A tyrosine at the end of a helix, just before a short loop, marks this site on the HTH-type transcriptional regulator GadX from Sphingobacterium spiritivorum. Beyond the loop runs a helix rich in lysine and isoleucine.

Target sequence: MEPHWLCSPIFFKKINIREHAVKKEIAQGSEPFTILRDRLICQLHRPWPALEILASEHNMSKTKFVQSFTRIFGKNYSQFYLDARMEKAAKMILEGVSISVTGMEVGYTNLGHFSKIFKRYYGISPRKYAKKKEIILAQTHPTVA

Starting binder, a 71-residue minibinder: NEEEEMREVLYEMLLPLVKQALPNISKKEREKKVEELLKKYPGKKIIEIIKKEMSEDKSPSQKELFKALVQ

This is the structural model for those sequences.
């Protein structure tokens, strides 16, 4: 099992000590958000932190944090994590992970809710996606006899 | 029949791929772009397009190929 939770908040605090090492080409407002992106992507299976907590960790008001997040990522916090969860879910299904494990690994405790959200996002249910992916991969031939 | 079943498979597999490539267009516009791809290319070509886009080892230029195709 690959431990996603190695990206703990304590580890991120130690990374903050390295801020000046990454100043070279990057606007100062965007580097902490790159580290935040990587942290949040490691936590897709858990509820994402409250915006108040993230803002405090970045020494910002909630309002300024939300504005900065949207400016830097081009989407709000809710849309960012939905996009990340669905991208990971599609990848896991393509790799053959079961629908139930996939849903839990991207943060859904209710499989029906996961299936509904996935279908709304992609236009096809996760079960159909897995099945039809197998059909596509089987085309153009087995060279084995 | 098998041709109609395969066309449905291709249609439904293209929907998530177009969503990933063009995340900001509407559901109706995604469906329109999928129909346009199915009309423009034979099924054998569509299968190859889908397989390439599902590949895990895409280079940055390969990631942009599908996006260009659907725009």
């Amino acid at each position: 099992m690959e431990p996603h939770w190695l990206c703990s908040p304590i580890f991120f605090k130690k990374i903050n000590i390295r801020e000046h090492a990454v100043k070279k080409e990057i606007a100062q407002g965007s580097e902490p958000f790159t580290i935040l992106r990587d942290r949040l992507i490691c936590q897709l299976h858990r509820p994402w932190p409250a915006l108040e907590i993230l803002a405090s960790e970045h020494n910002m008001s909630k309002t300024k944090f939300v504005q900065s997040f949207t400016r830097i990522f081009g989407k709000n916090y809710s849309q960012f994590y939905l996009d990340a969860r669905m991208e990971k879910a599609a990848k896991m299904i393509l790799e053959g992970v079961s629908i139930s494990v996939t849903g839990m690994e991207v943060g859904y405790t209710n499989l029906g809710h996961f299936s509904k959200i996935f279908k709304r996002y992609y236009g096809i249910s996760p079960r159909k996606y897995a099945k039809k992916k197998e059909i596509i991969l089987a085309q153009t031939h087995p060279t084995v006899a | 029949n098998e041709e109609e079943e395969m066309r449905e498979v291709l249609y439904e597999m293209l929907l998530p791929l177009v969503k990933q490539a063009l995340p900001n267009i509407s559901k109706k516009e995604r469906e329109k772009k999928v129909e346009e791809l199915l009309k423009k290319y034979p099924g054998k070509k569509i299968i190859e397009i889908i397989k390439k886009e599902m590949s895990e080892d895409k280079s940055p230029s390969q990631k942009e190929l599908f996006k260009a195709l659907v725009q």

That tyrosine, Y122, lay against the binder's first helix, while the binder's third helix met the target's I136, L137 and Q139. Each round edited the incumbent, the best design so far, and was compared with it. All structures and binding effects here came from computation, not experiment.

## Round 1: K51N

With K51N, in the binder's third helix, predicted binding was far weaker. The lysine had rested against target I136 and L137 and hydrogen-bonded to the backbone of Q139. The variant could not be placed reliably, but asparagine is probably too short to do both jobs.

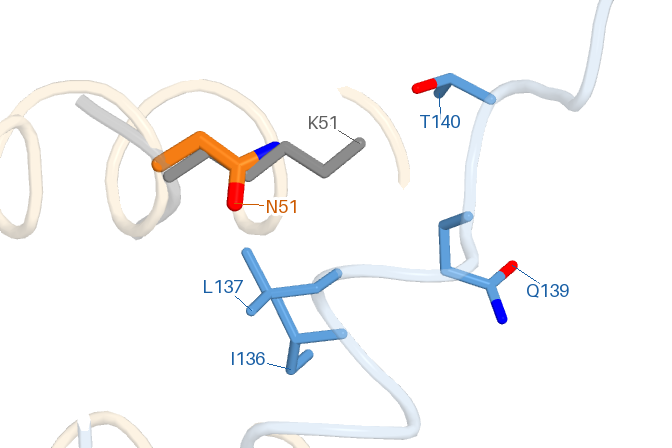
K51N laid onto the incumbent's pose near target I136, L137 and Q139, with the old side chain gray, the new one orange and target residues blue. Only one of the repeated predictions is pictured each time, with dashes for its possible hydrogen bonds; the description keeps to bonds found in a majority of the models.

## Round 2: Q20F

Q20F, in the first helix, was predicted to bind much more weakly. Glutamine had touched target Y122 and hydrogen-bonded to it. No dependable pose emerged for phenylalanine, whose rigid ring may have been hard to accommodate there.

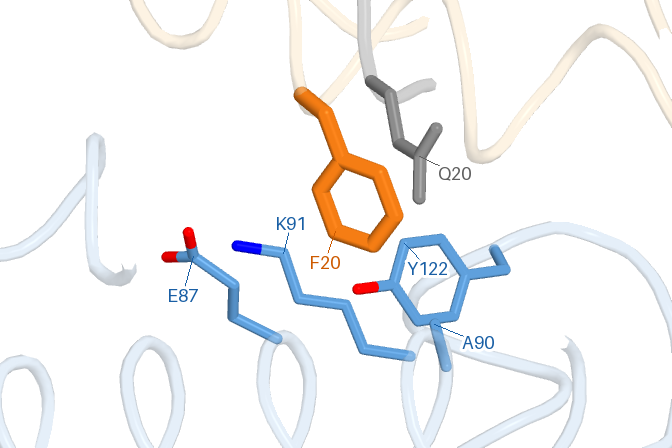
Q20F with target E87, A90, K91 and Y122.

## Round 3: P16W and K19M

The first-helix pair P16W and K19M lowered predicted affinity sharply, leaving the pose uncertain. Proline had nestled among target Y122, I124 and Y129, and lysine had lain along Y121 and Y122. Tryptophan could well overfill the proline's space, though the edits were not separated.

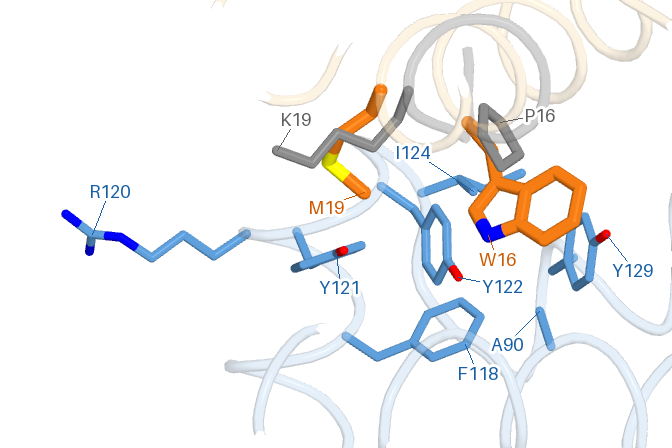
P16W and K19M laid onto the incumbent's pose near target Y121, Y122, I124 and Y129.

## Round 4: M13E and L15R

After M13E and L15R, the modelled interface deteriorated. Methionine had touched target Y129, K132 and K133, and leucine had covered G123. Both edits put charge into nonpolar contacts, a plausible cost, but no trustworthy pose was available to check this.

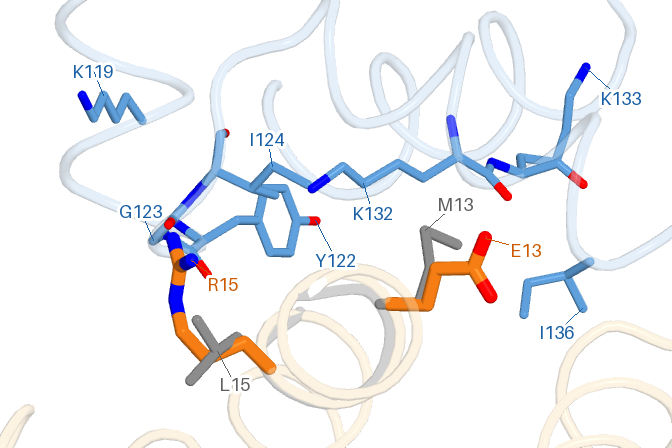
M13E and L15R laid onto the incumbent's pose near target G123, K132 and K133.

## Round 5: L15E and E48Q

L15E with E48Q made predicted binding much weaker, and the binder's placement became unclear. E48, in the third helix, had made no lasting target contact, so suspicion falls on position 15. Glycine has no side chain, and the exposed backbone at target G123 may suit a nonpolar cover.

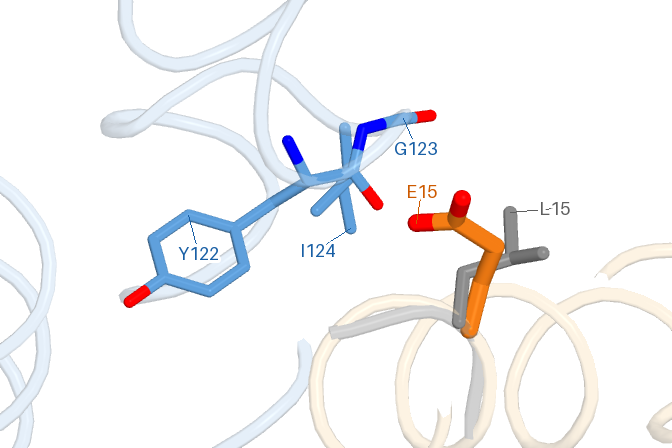
L15E laid onto the incumbent's pose near target Y122, G123 and I124.

## Round 6: E12D and M13N

Predicted affinity fell steeply with E12D and M13N. E12 had touched target I124 and formed a salt bridge with K132. Aspartate keeps the charge with less reach, while asparagine gives up methionine's greasy length. Either could explain why no convincing pose was found.

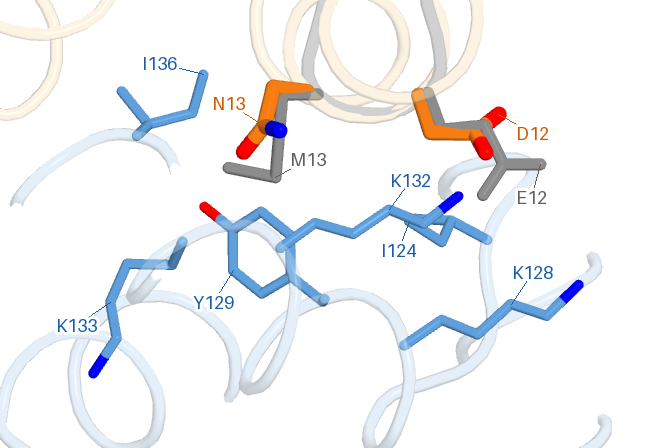
E12D and M13N laid onto the incumbent's pose near target I124, Y129 and K132.

## Round 7: Q20M and E56D

The design with Q20M and E56D was predicted to bind more tightly and became the incumbent. Methionine lost the hydrogen bond to target Y122 but kept the contact and also reached target K14. Its flexibility may let it fit where phenylalanine apparently could not. D56, in a binder loop, gained a salt bridge with target K91 while staying near the like-charged E95. Neither edit was tested alone.

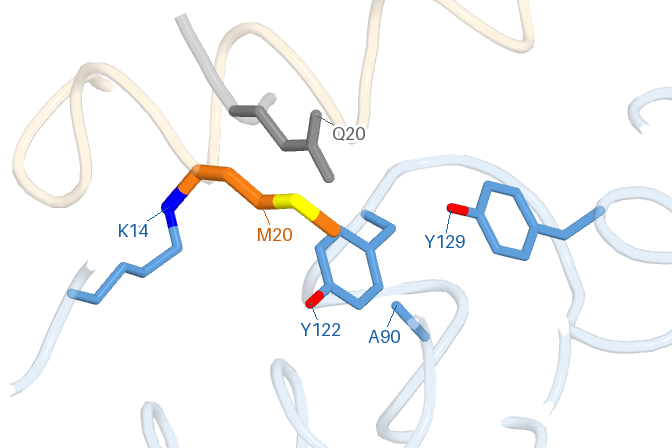
Q20M with target K14, A90, Y122 and Y129.

## Round 8: M54I

M54I, in the third helix, improved the modelled interface and was kept. Both side chains touched target L94 and L137, and salt bridges from binder E12 to target K128 and from D56 to K91 disappeared. The contacts thus do not explain the gain, though a compact, branched side chain may fit these leucines better.

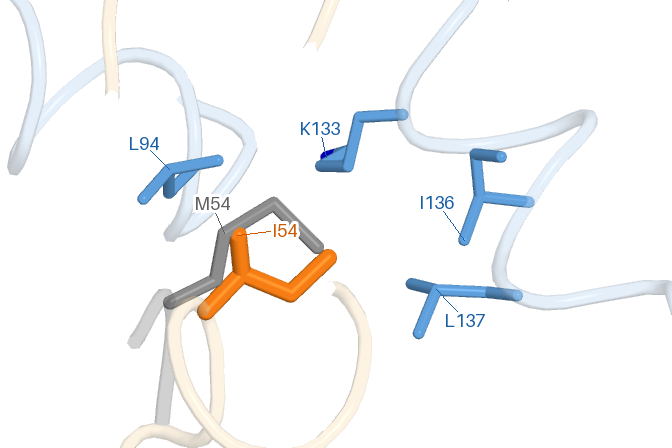
M54I with target L94, K133, I136 and L137.

## Round 9: L10M and E53L

L10M and E53L together raised predicted affinity, and both were carried forward. Methionine only grazed target I136, which leucine had touched, and position 53 lost its salt bridge with target K13. Elsewhere, binder E12 regained I124 and K128, and I47 reached I136. The benefit may therefore have been indirect.

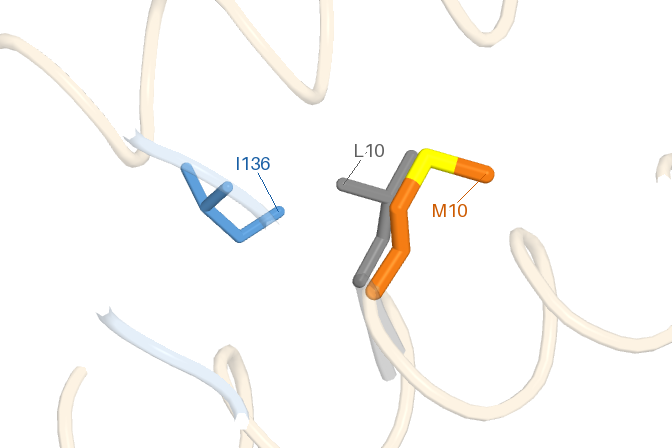
L10M with target I136.

## Round 10: I54T

Predicted binding was weaker with I54T. In the incumbent, isoleucine now touched target L94, K133, I136 and L137, whereas threonine kept only L94. Threonine is also branched, but smaller and polar, which suggests that this patch needs nonpolar bulk.

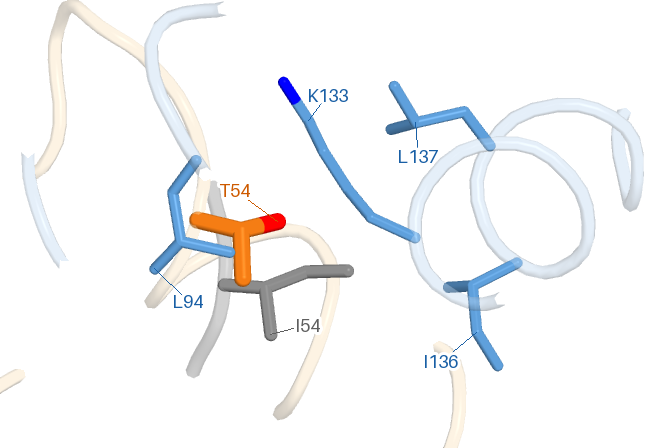
I54T with target L94, K133, I136 and L137.

## Round 11: E12A and I50V

The modelled interface deteriorated greatly under E12A and I50V. Alanine still touched target K132 but lost I124 and the salt bridges with K128 and K132. Valine, in the third helix, stayed against I136. Binder I47 also left I136, and R30 lost its hydrogen bond to Y122. Removing the acid between two lysines is the likelier cause, though unproven.

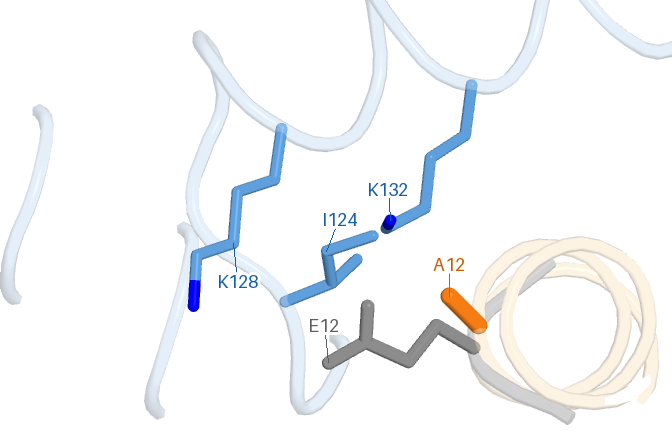
E12A with target I124, K128 and K132.

## Round 12: K19R and K51L

K19R plus K51L was predicted to bind far more weakly. Arginine kept both target tyrosines, Y121 and Y122, and added a hydrogen bond to the Y121 backbone. Leucine kept I136 and L137 and met T140, but lost Q139, including the backbone hydrogen bond. Together with round 1, this suggests that position 51 needs both length and a donor, although other contacts shifted too.

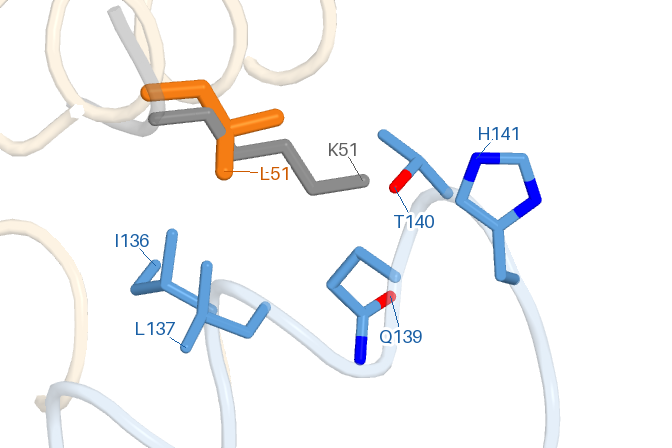
K51L with target I136, L137, Q139 and T140.

## Round 13: V9I

V9I, in the first helix, left predicted affinity about the same, and the incumbent stayed. Both residues touched target K132, I135 and I136, so the extra carbon found no new partner.

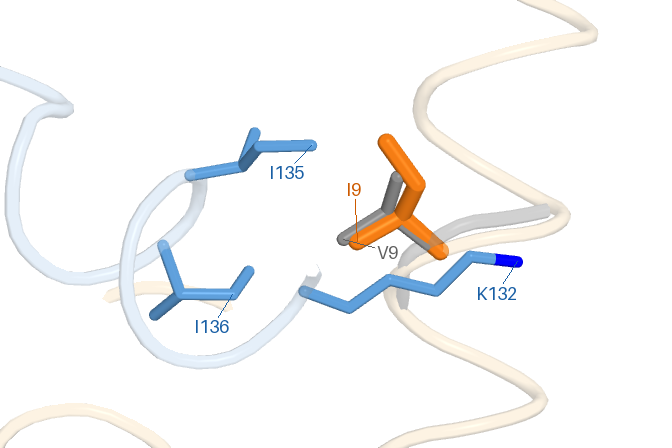
V9I with target K132, I135 and I136.

## Round 14: K19L

Predicted binding hardly changed with K19L, which was not kept. Leucine lay against target Y121 and Y122 as lysine had. The rings apparently made use of lysine's hydrocarbon stem more than its charge.

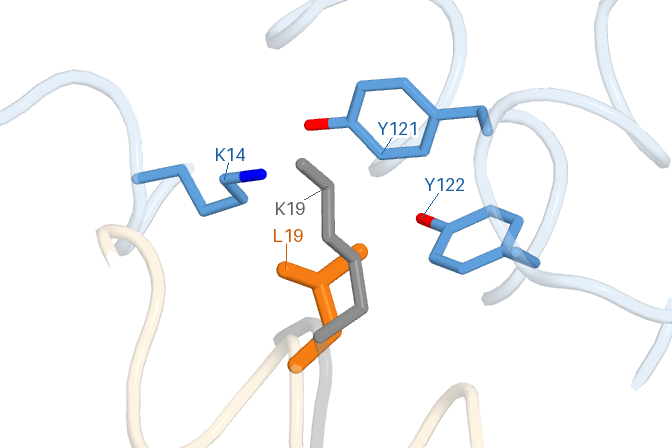
K19L with target K14, Y121 and Y122.

## Round 15: K44E

With K44E, in the third helix, the modelled interface was essentially unchanged, and the edit was dropped. Lysine had touched target H141, which glutamate only brushed. That contact probably contributed little.

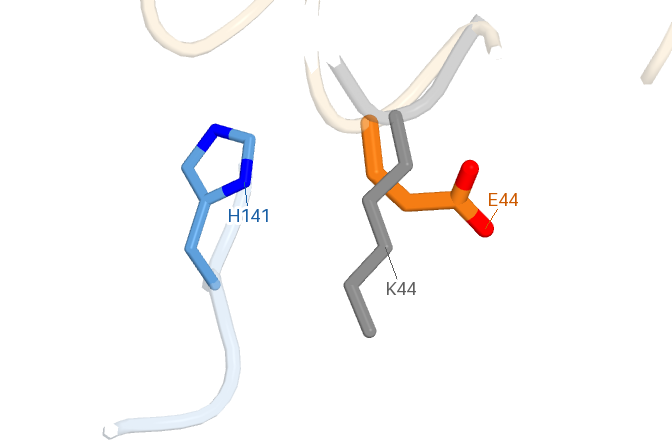
K44E with target H141.

## Round 16: V9L and Y41N

V9L and Y41N lowered predicted affinity. Leucine kept valine's partners, target K132, I135 and I136, and binder loop position 41 had no persistent target contact before or after. However, binder M6 lost Q139, R30 lost Y122 and I47 lost I136. Either edit may have disturbed how the helices sat.

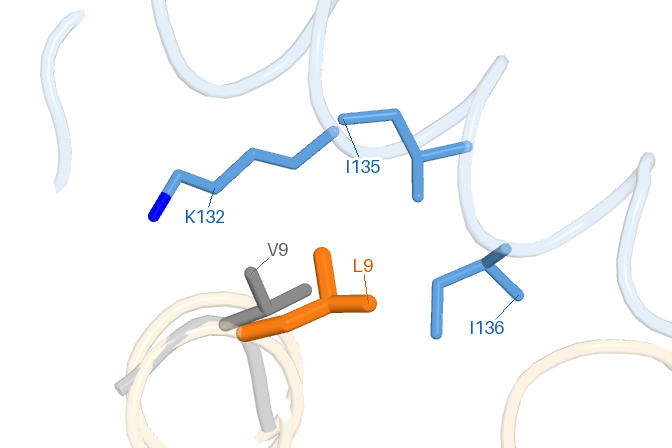
V9L with target K132, I135 and I136.

## Round 17: P16F and I54F

Combining P16F and I54F gave far weaker predicted binding and no reliable pose. Proline had fitted among target Y122, I124 and Y129, and isoleucine among L94, K133, I136 and L137. A large ring could crowd either spot.

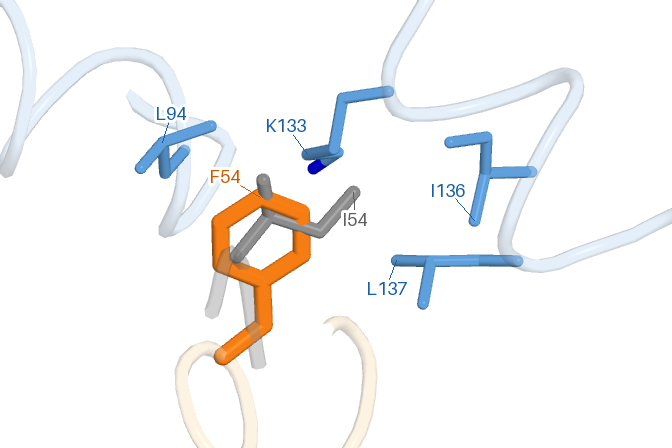
I54F with target L94, K133, I136 and L137.

## Round 18: R30T

R30T, in the second helix, made little difference to predicted affinity and was not adopted. Threonine lost arginine's hydrogen bonds to the backbone of target Y121 and Y122. The pose shifted, with binder M20 reaching E87 and A90 while E12 lost its bridge to K128. The new contacts may have offset the losses.

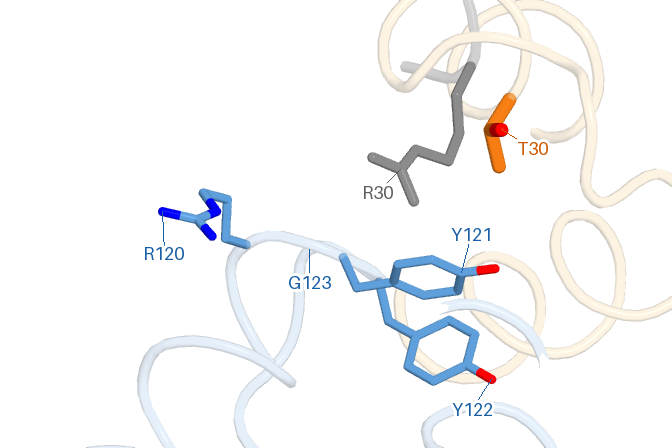
R30T with target R120, Y121, Y122 and G123.

## Round 19: M13K

M13K was predicted to bind much more weakly, and its pose was unresolved. Methionine had lain against target Y129, K132 and K133, where another lysine would risk repulsion. Since designs with glutamate or asparagine here also fared poorly, the common problem was probably the loss of a nonpolar side chain.

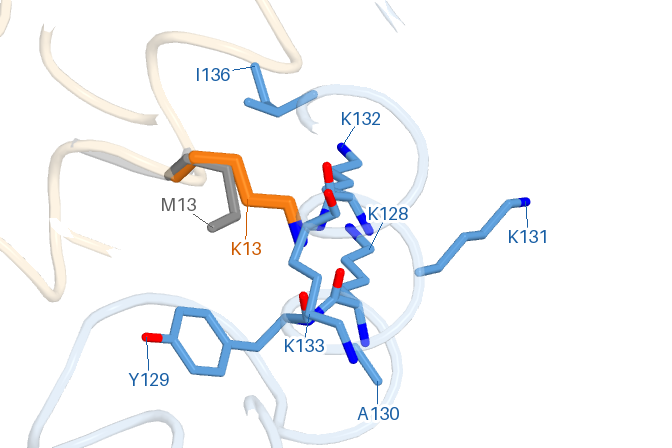
M13K laid onto the incumbent's pose near target Y129, K132 and K133.

## What the target wants

The best design came from round 9 and carried L10M, Q20M, E53L, M54I and E56D. It was predicted to bind far more tightly than the start, with a confidently modelled interface.

Final sequence: NEEEEMREVMYEMLLPLVKMALPNISKKEREKKVEELLKKYPGKKIIEIIKKLISDDKSPSQKELFKALVQ

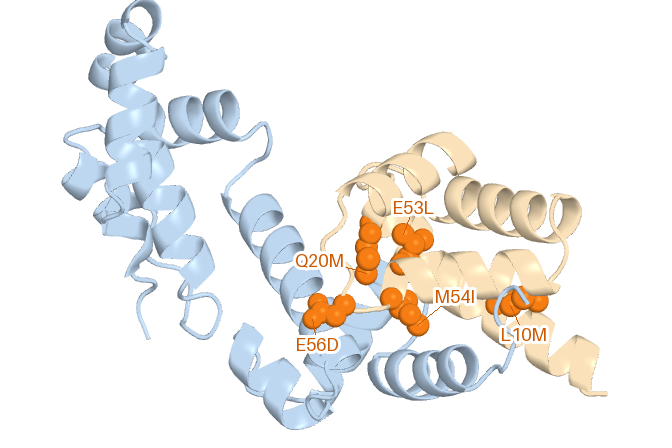
The final complex, with the target pale blue, the binder pale orange and the side chains that differ from the start as orange spheres.

The predictions favor a largely nonpolar contact surface on the binder's first and third helices. Single edits give the clearest support to methionine at 13 against target Y129, K132 and K133, isoleucine at 54 against L94 and L137, and lysine at 51 reaching the Q139 backbone. Paired edits suggest keeping glutamate at 12 between target K128 and K132, leucine at 15 over G123, a small proline at 16 and a flexible methionine at 20 beside Y122.

Binder positions 9, 19, 30 and 44 each tolerated a substitution without a predicted gain. The changes to avoid are polar or charged residues at 13 and 15, shorter side chains at 12 and 51, threonine at 54, and aromatic rings at 20 and probably at 16 and 54.